Interviewer: What is the starting design, and how does it sit on its target?

The target is ADP-ribosylation factor-like protein 3: MGLLSILRKLKSAPDQEVRILLLGLDNAGKTTLLKQLASEDISHITPTQGFNIKSVQSQGFKLNVWDIGGQRKIRPYWRNYFENTDILIYVIDSADRKRFEETGQELAELLEEEKLSCVPVLIFANKQDLLTAAPASEIAEGLNLHTIRDRFWQIQSCSALTGEGVQDGMNWVCKNVSAKKK

The starting binder is a nanobody: QVQLVESGGGLVQPGGSLRLSCAASGFTLSKYDMGWFRQDPGKEREFVAALLLIGGSTAYADSVKGRFTISRDNAKNTLYLQMNNPKPEDTAVYYCARMDWPGGVGSANWYDYWGQGTQVTVSS

Predicted starting complex, target first:
């Protein structure tokens, strides 16, 4: 069931740990995606009121997941989770066009974070099972992703619900984990 | 180099108390999430308590809630586990551990550095 168990042999070294932040707006499909990646029980962590994290470890991968957006006063607490992160995965609801500006702004702010400097970013253009979903090329253009110059990045069409495209995105993650600049 | 050294273990009677210490060197203890685990021979390490960097939040295993208290002294760079009202089932080797990337506080797999351990024996 868990895709990470299939991907473990793609890591450069068997004991290499990969630390992934899985972020995006509420309802982007992050929890559905997490369940495609790992079958282990999800830990729920609330470091302070209003900051709710889902954590899981599977096959040498560790993931922390939370909703981006929301109350601005909790954002300073996020920085403790940015340091020592290997990969950022940012999930977008491709069918929720009314929120593209919002999610694009949130992603841009994340990429400005010093503690995430040079961390490779995979953008999942999620919910491609929906007929109304924008293609990944439209999302990349609308969010100006081609202006990203300070790190490796990729956009991947996927459906967390069906699993389509998720493995291709995670293959990119495994290839790029060792390319992280310090 | 990062080093964690536990002390304060020993024999204690049920209903008494014992305080374990974990002296940290090579890093500033207050900048990391820290935890206490325990282990019987031949068994996996069991979560006991954690002290989170953010908000000073604490987490405890259900089996020790209300009896054990995790704390730290930043001036001494030392983590503590206060064990009140210990029971025979608390007999174990106790380890302190440092987590570099915060997350699954109850899972030993999330902790990167470990001490050598200190034996606690609760007499019957």
């Amino acid at each position: 069931m868990g895709l990470l168990s299939i991907l473990r042999k793609l890591k450069s070294a068997p004991d290499q740990e990969v630390r992934i932040l899985l972020l995006g707006l509420d309802n982007a499909g992050k929890t559905t995606l997490l369940k495609q990646l790992a079958s282990e029980d999800i830990s729920h962590i609330t470091p302070t009121q209003g900051f709710n994290i889902k954590s899981v470890q599977s096959q040498g991968f560790k993931l922390n997941v939370w909703d981006i957006g929301g109350q601005r006063k909790i954002r300073p607490y996020w920085r403790n989770y940015f340091e020592n992160t290997d990969i950022l995965i940012y999930v977008i609801d491709s069918a929720d066009r009314k929120r593209f500006e919002e999610t694009g702004q949130e992603l841009a702010e994340l990429l400005e974070e010093e503690k995430l400097s040079c961390v490779p970013v995979l953008i999942f253009a999620n919910k491609q099972d929906l007929l109304t979903a924008a293609p990944a090329s439209e999302i990349a253009e609308g969010l100006n992703l081609h202006t990203i110059r300070d790190r490796f990045w990729q956009i991947q069409s996927c459906s967390a619900l069906t699993g389509e495209g998720v493995q291709d995105g995670m293959n990119w993650v495994c290839k790029n984990v060792s390319a992280k600049k310090k | 180099q990062v080093q964690l050294v536990e002390s304060g273990g020993g024999l204690v009677q049920p209903g008494g108390s014992l305080r374990l210490s974990c002296a940290a060197s090579g890093f500033t203890l207050s900048k990391y999430d820290m935890g206490w685990f325990r282990q019987d021979p031949g068994k996996e390490r069991e979560f006991v308590a954690a002290l989170l960097l953010i908000g000073g939040s604490t987490a405890y295993a259900d089996s020790v809630k209300g009896r054990f208290t995790i704390s730290r002294d930043n001036a001494k760079n030392t983590l503590y586990l206060q064990m009140n009202n210990p029971k025979p089932e608390d007999t174990a080797v106790y380890y302190c551990a440092r987590m570099d990337w915060p997350g699954g506080v109850g899972s030993a797999n999330w902790y990167d550095y470990w001490g050598q351990g200190t034996q606690v024996t609760v007499s019957s």

Designer: All structures and binding outcomes here are computed rather than measured, and numbering runs sequentially along each chain. The binder's CDR3 lies against the target's strands. Its W101 nestles among target R19, I20, L21, K62, L63, N64 and N84, and hydrogen-bonds to T85 and the Y81 backbone. The backbones of binder P102 and N109 bond to target N64 and K62, respectively. Binder W110 covers target S55, Q57 and K62, while binder D112 pairs with target R19, close to the like-charged E17. In CDR2, I54 rests against target P47, Y77, N80 and Y81, and S57 bonds to the P47 backbone.

Interviewer: What does G104W in CDR3 do?

Designer: The predicted effect is positive, and this design becomes the running best. Glycine only grazes target I45 and S55, whereas tryptophan lies against I42, S43 and H44. Its broad ring probably buries surface that glycine leaves open, outweighing a lost contact between binder I54 and target N80.

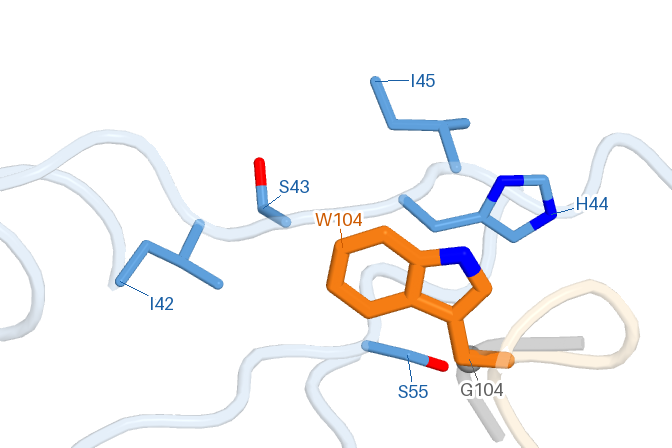
G104W near target I42, S43 and H44, with the old side chain gray, the new one orange and target residues blue. Only one of the repeated predictions is pictured each time, with dashes for its possible hydrogen bonds; a bond that most other predictions lack is treated as absent in the text.

Interviewer: And L53I, in CDR2?

Designer: The prediction is essentially unchanged, so the running best stays. Both similarly sized side chains touch target N80. Binder W104 also reaches target Q57, without evident benefit.

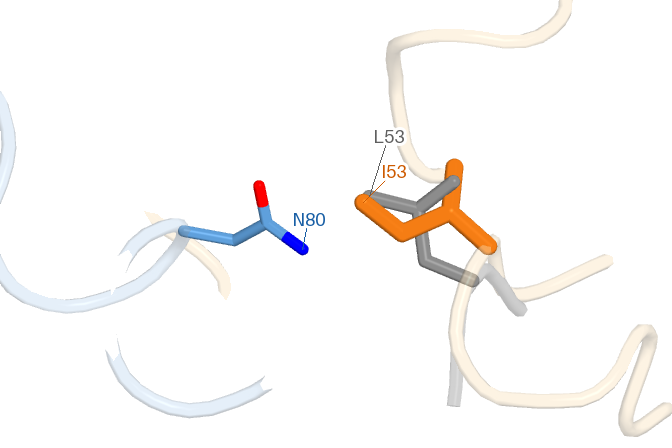
L53I beside target N80.

Interviewer: How does P102I in CDR3 fare?

Designer: It brings a large predicted loss. Proline sits against target N80 and Y81, its backbone bonded to N64, but the isoleucine design has no reliable placement. Proline's ring may hold the loop in the shape that bond requires.

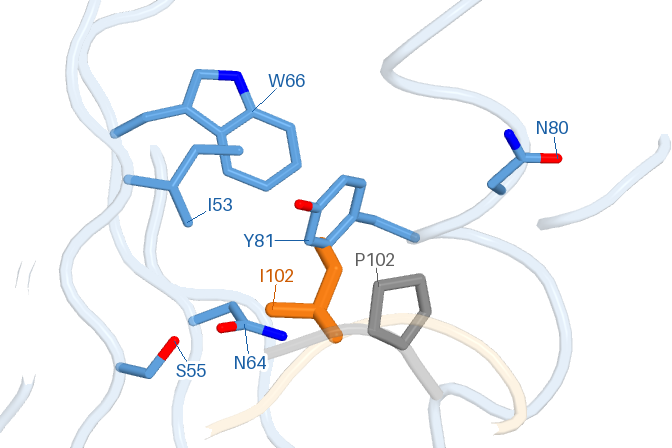
P102I overlaid on the earlier pose, near target N64, N80 and Y81.

Interviewer: What about L53V?

Designer: It comes out level in the prediction and is not kept. The shorter valine hardly reaches target N80, suggesting that leucine's contact there contributes little.

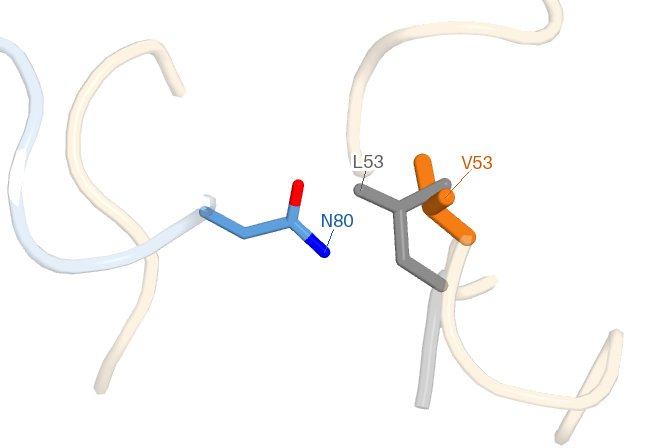
L53V beside target N80.

Interviewer: What happens with I54V/P102A/W110D?

Designer: The combination is computed to be strongly unfavorable, and its pose is uncertain. In the running best, I54 touches target T48 and Y77, P102 bonds to target N64, and W110 spans target S55, Q57, K62 and N64. All three side chains shrink and one becomes charged, but their effects cannot be separated.

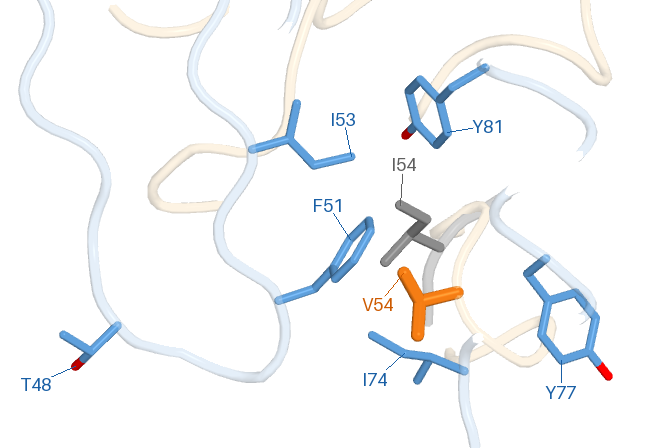
I54V among target T48, F51, Y77 and Y81.

Interviewer: And L53E/G55P/W101L?

Designer: This design falls far behind in the prediction, with no dependable pose. Leucine cannot reproduce W101's broad surface or hydrogen-bond through its side chain. Yet a charge also arrives near target N80, and proline stiffens CDR2 near target Q49 and Y77, so any of these could contribute.

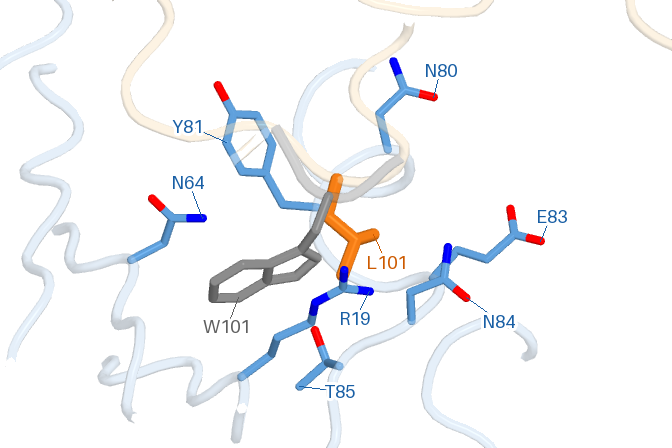
W101L overlaid on the earlier pose, near target R19, N64, Y81 and T85.

Interviewer: What does N109S in CDR3 change?

Designer: The predicted effect is neutral, and asparagine stays. Serine keeps the backbone bond to target K62 and adds a hydrogen bond to Q57. The backbone contact, which either residue supplies, may matter more.

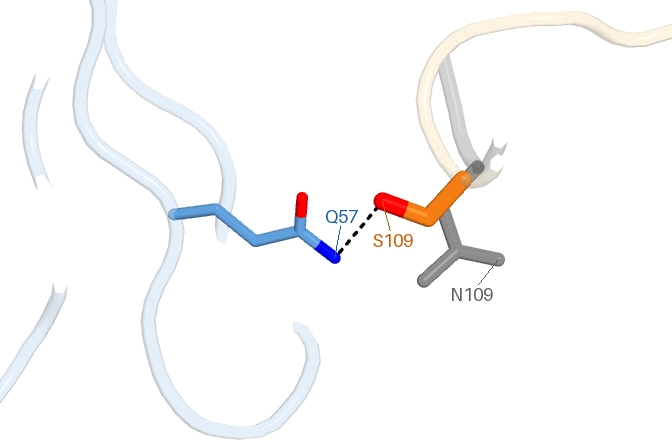
N109S beside target Q57.

Interviewer: How about W110F?

Designer: The predicted effect is strongly negative. Tryptophan covers target S55, Q57, K62 and N64 and hydrogen-bonds to Q57, while the phenylalanine design cannot be placed with confidence. Phenylalanine is smaller and lacks the ring NH, so aromatic character alone seems insufficient.

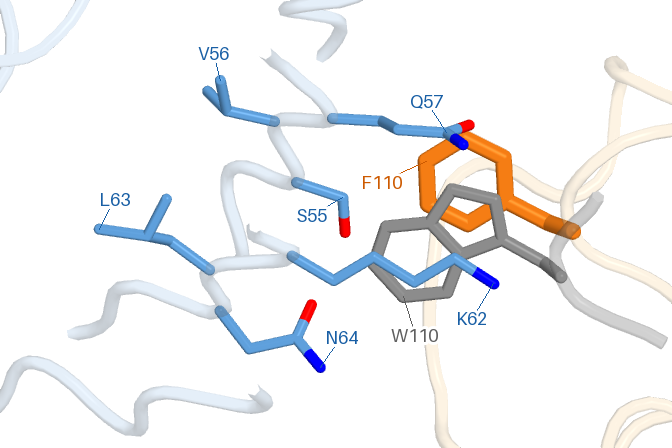
W110F near target S55, Q57, K62 and N64.

Interviewer: What comes of L53P/G55R/D100H?

Designer: A large predicted loss, with the pose unresolved. The original residues have modest contacts: L53 with target N80, G55 faintly with target Q49 and Y77, and CDR3's D100 faintly with target N80 and N84. Altered loop shape or charge could be responsible.

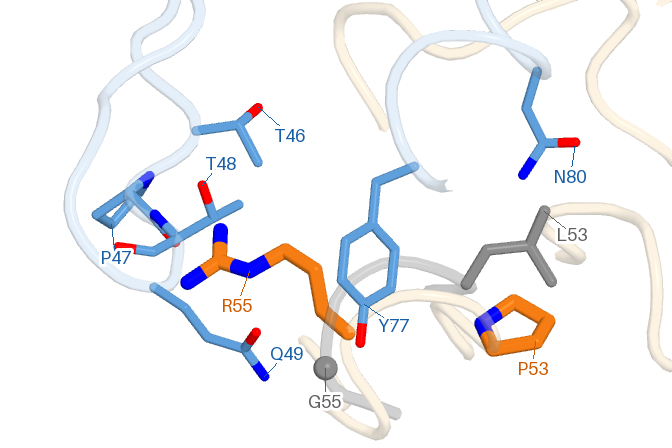
G55R and L53P overlaid on the earlier pose, near target Q49, Y77 and N80.

Interviewer: And G55W/P102Y/G103P?

Designer: These are computed to be very unfavorable together, and no trustworthy pose emerges. Binder G103 lightly brushes target T46, S55, N64 and Y81. Moving proline from 102 to 103 could distort the backbone that meets target N64, though the two bulky new rings cloud that inference.

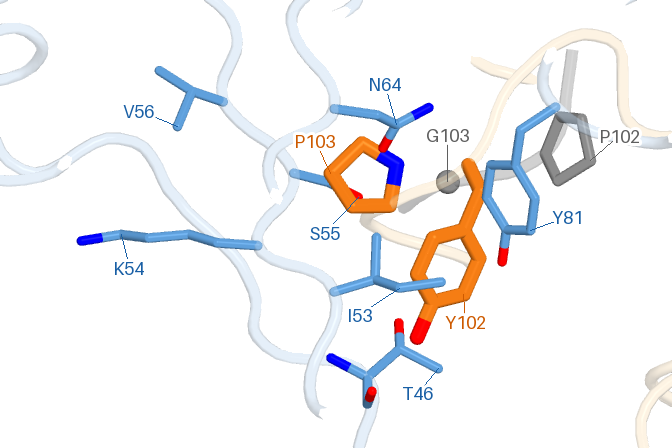
P102Y and G103P overlaid on the earlier pose, near target T46, S55, N64 and Y81.

Interviewer: Where does L53F/P102D/G103S land?

Designer: Far behind in the prediction, without a credible placement. It trades the proline against target N80 and Y81 for a charge that is costly to bury. That fits a preference for P102, although the other replacements may share the blame.

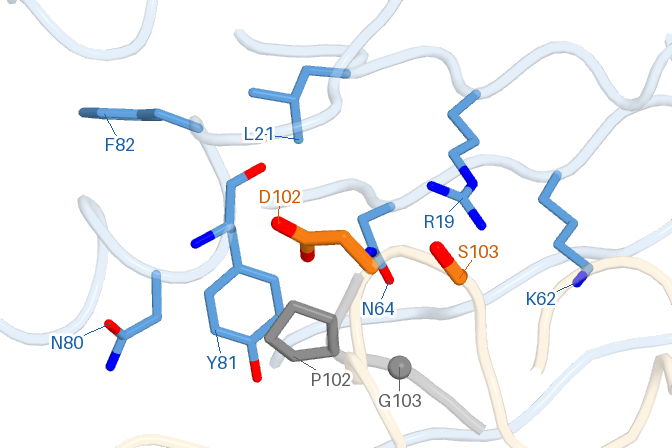
P102D and G103S overlaid on the earlier pose, near target N64, N80 and Y81.

Interviewer: What about D100T alone?

Designer: Its predicted effect is sharply negative, leaving the pose in doubt. Aspartate only skims target N80 and N84, so contacts don't explain this. It may support CDR3's shape or complement the positive charge of target R19.

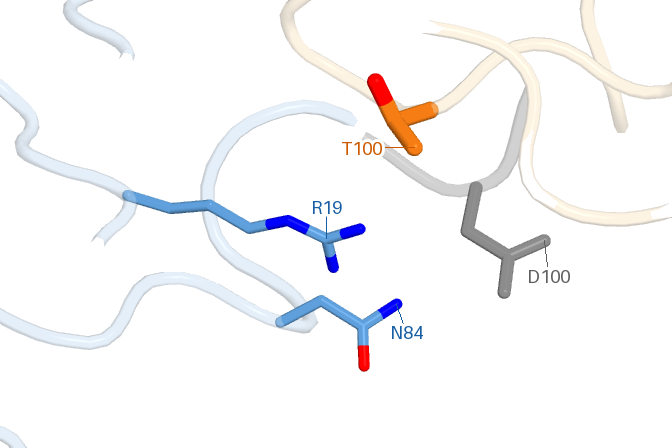
D100T overlaid on the earlier pose, near target R19 and N84.

Interviewer: How does I54L/G55Y/S107N do?

Designer: It comes out ahead in the prediction and becomes the running best. Leucine keeps isoleucine's contacts with target T48 and Y77. Tyrosine, unlike glycine, lies along target T48 and Q49 and hydrogen-bonds to the Q49 backbone. In CDR3, N107 bonds to target Q57, which serine scarcely reaches. The added surface and bonds plausibly help, but no replacement earns individual credit.

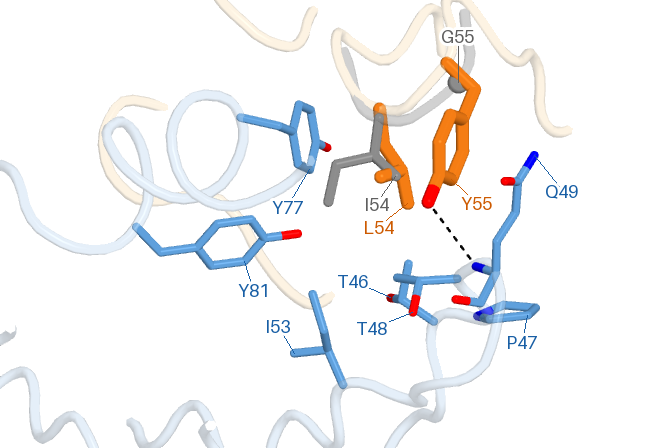
I54L and G55Y near target T48, Q49 and Y77.

Interviewer: What does L53P do on that background?

Designer: The result is a large predicted loss. Leucine now only brushes target Y77 and N80, and proline makes no lasting contact. The pose shifts: binder L54 leaves target T48, and binder Y55 slips from target T48 and Q49 toward F51. Since isoleucine and valine are tolerated earlier, proline probably disturbs the backbone that positions its neighbors.

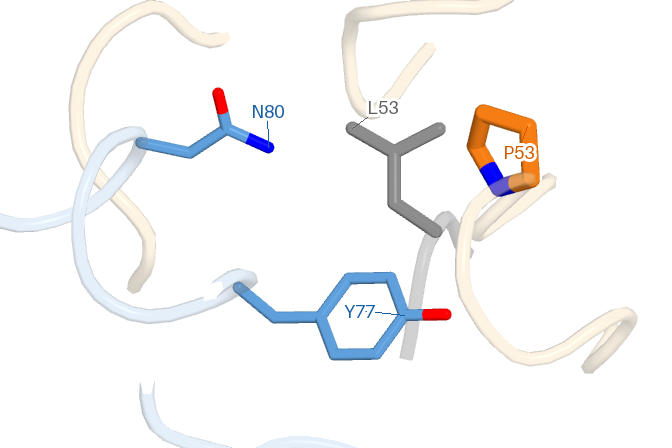
L53P near target Y77 and N80.

Interviewer: And L54R/W104L/W110H?

Designer: The design is computed to be highly unfavorable and lacks a convincing pose. It puts a charge where leucine meets target T48 and Y77, and shrinks both tryptophans bordering target Q57. Lost nonpolar coverage is a plausible cause, though no single site is implicated.

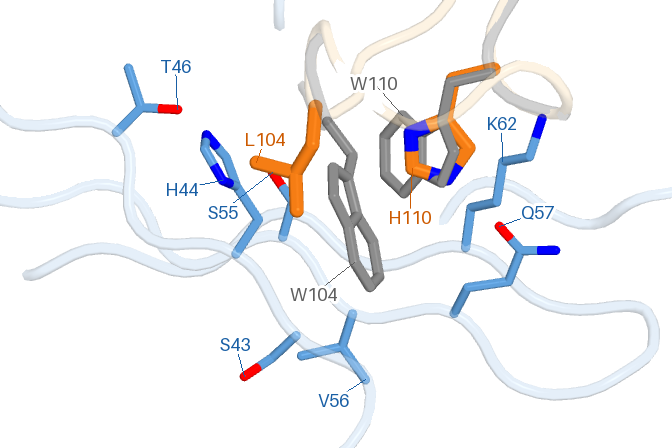
W104L and W110H overlaid on the earlier pose, near target S43, H44, Q57 and K62.

Interviewer: What is the outcome of Y55A/P102F/W104G?

Designer: It trails far behind in the prediction, with its placement unclear. It removes the rings against target T48 and Q49 and against target I42 through H44, along with the proline at target N64. Each could be costly.

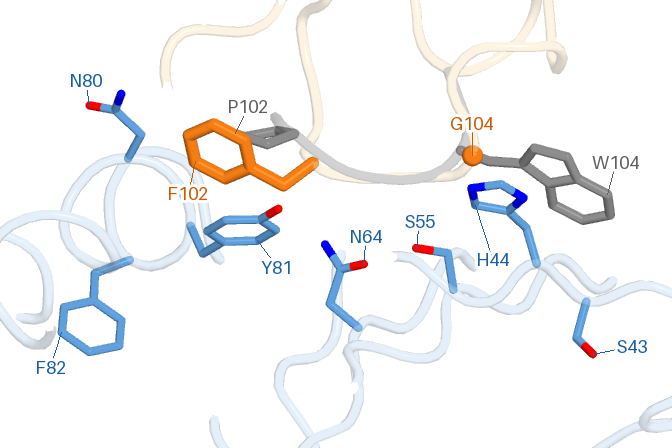
P102F and W104G overlaid on the earlier pose, near target S43, H44, N64 and Y81.

Interviewer: How about P102G/N107H/N109Y?

Designer: The predicted effect is heavily negative, and the pose is unreliable. The original residues hydrogen-bond to target N64, Q57 and K62, respectively. Glycine could loosen the loop, or the larger rings could crowd it.

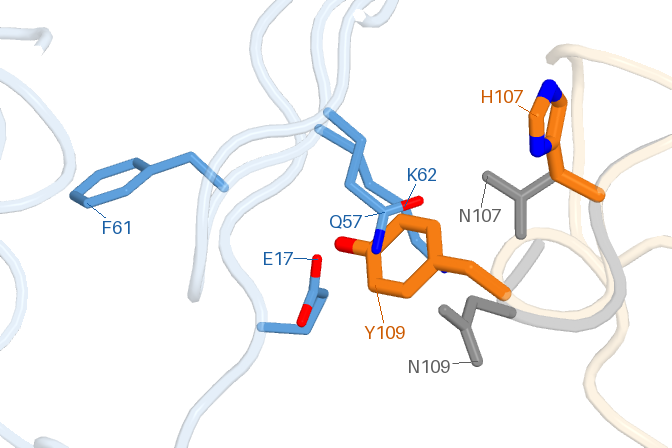
N109Y and N107H overlaid on the earlier pose, near target E17, Q57 and K62.

Interviewer: What does L54Y do?

Designer: It produces a large predicted loss. Tyrosine keeps target T48 and Y77, adds Q49, F51 and I74, and bonds to the Q49 backbone. However, binder Y55 loses target T48, and the salt bridge to target R19 passes from binder D112 to D100. The larger ring may unsettle the wider interface, so more contacts need not mean stronger predicted binding.

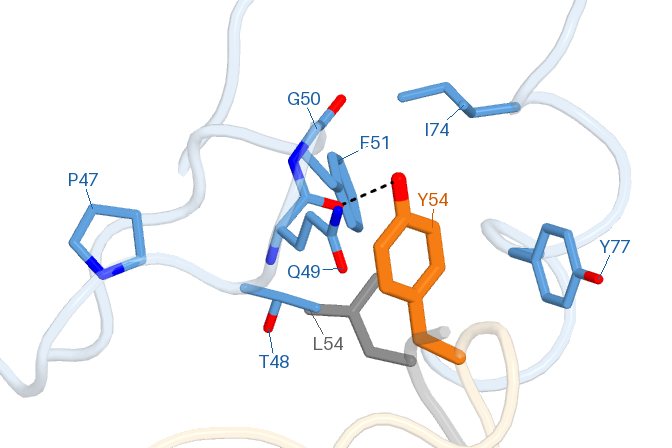
L54Y among target T48, Q49, F51, I74 and Y77.

Interviewer: Which design is best overall?

Designer: The one carrying I54L/G55Y/G104W/S107N, which comes out ahead of the start in the prediction and has a confidently modelled interface.

Its sequence is: QVQLVESGGGLVQPGGSLRLSCAASGFTLSKYDMGWFRQDPGKEREFVAALLLLYGSTAYADSVKGRFTISRDNAKNTLYLQMNNPKPEDTAVYYCARMDWPGWVGNANWYDYWGQGTQVTVSS

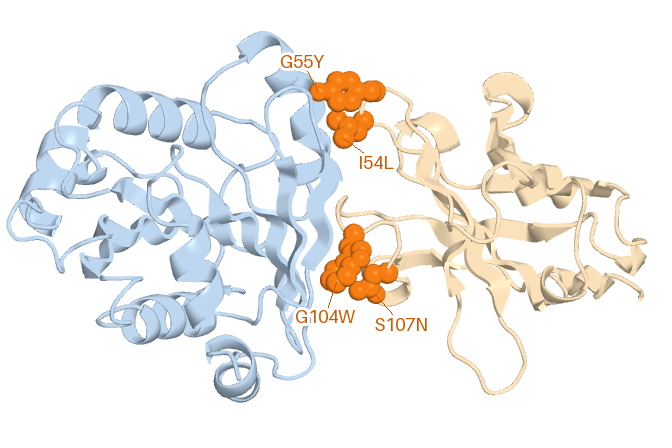
The final complex, with the target pale blue, the binder pale orange and side chains that differ from the start as orange spheres.

Interviewer: What does this target want from a binder?

Designer: The predictions favor broad CDR3 rings on a well-shaped backbone: W104 against target I42 through H44, W110 across target S55, Q57, K62 and N64, and P102 at target N64 and Y81. W101 is extensively engaged between target R19 and T85, though never replaced alone. Binder D100 appears important despite little contact, D112 pairs with target R19, and either asparagine or serine at 109 supplies the backbone bond to target K62.

In CDR2, they favor leucine or isoleucine at 54 against target T48 and Y77, with L54, Y55 and CDR3's N107 supported as a group. Position 53 accepts leucine, isoleucine or valine. The predictions argue against proline at 53, tyrosine at 54, threonine at 100, phenylalanine at 110, and giving up the proline at 102.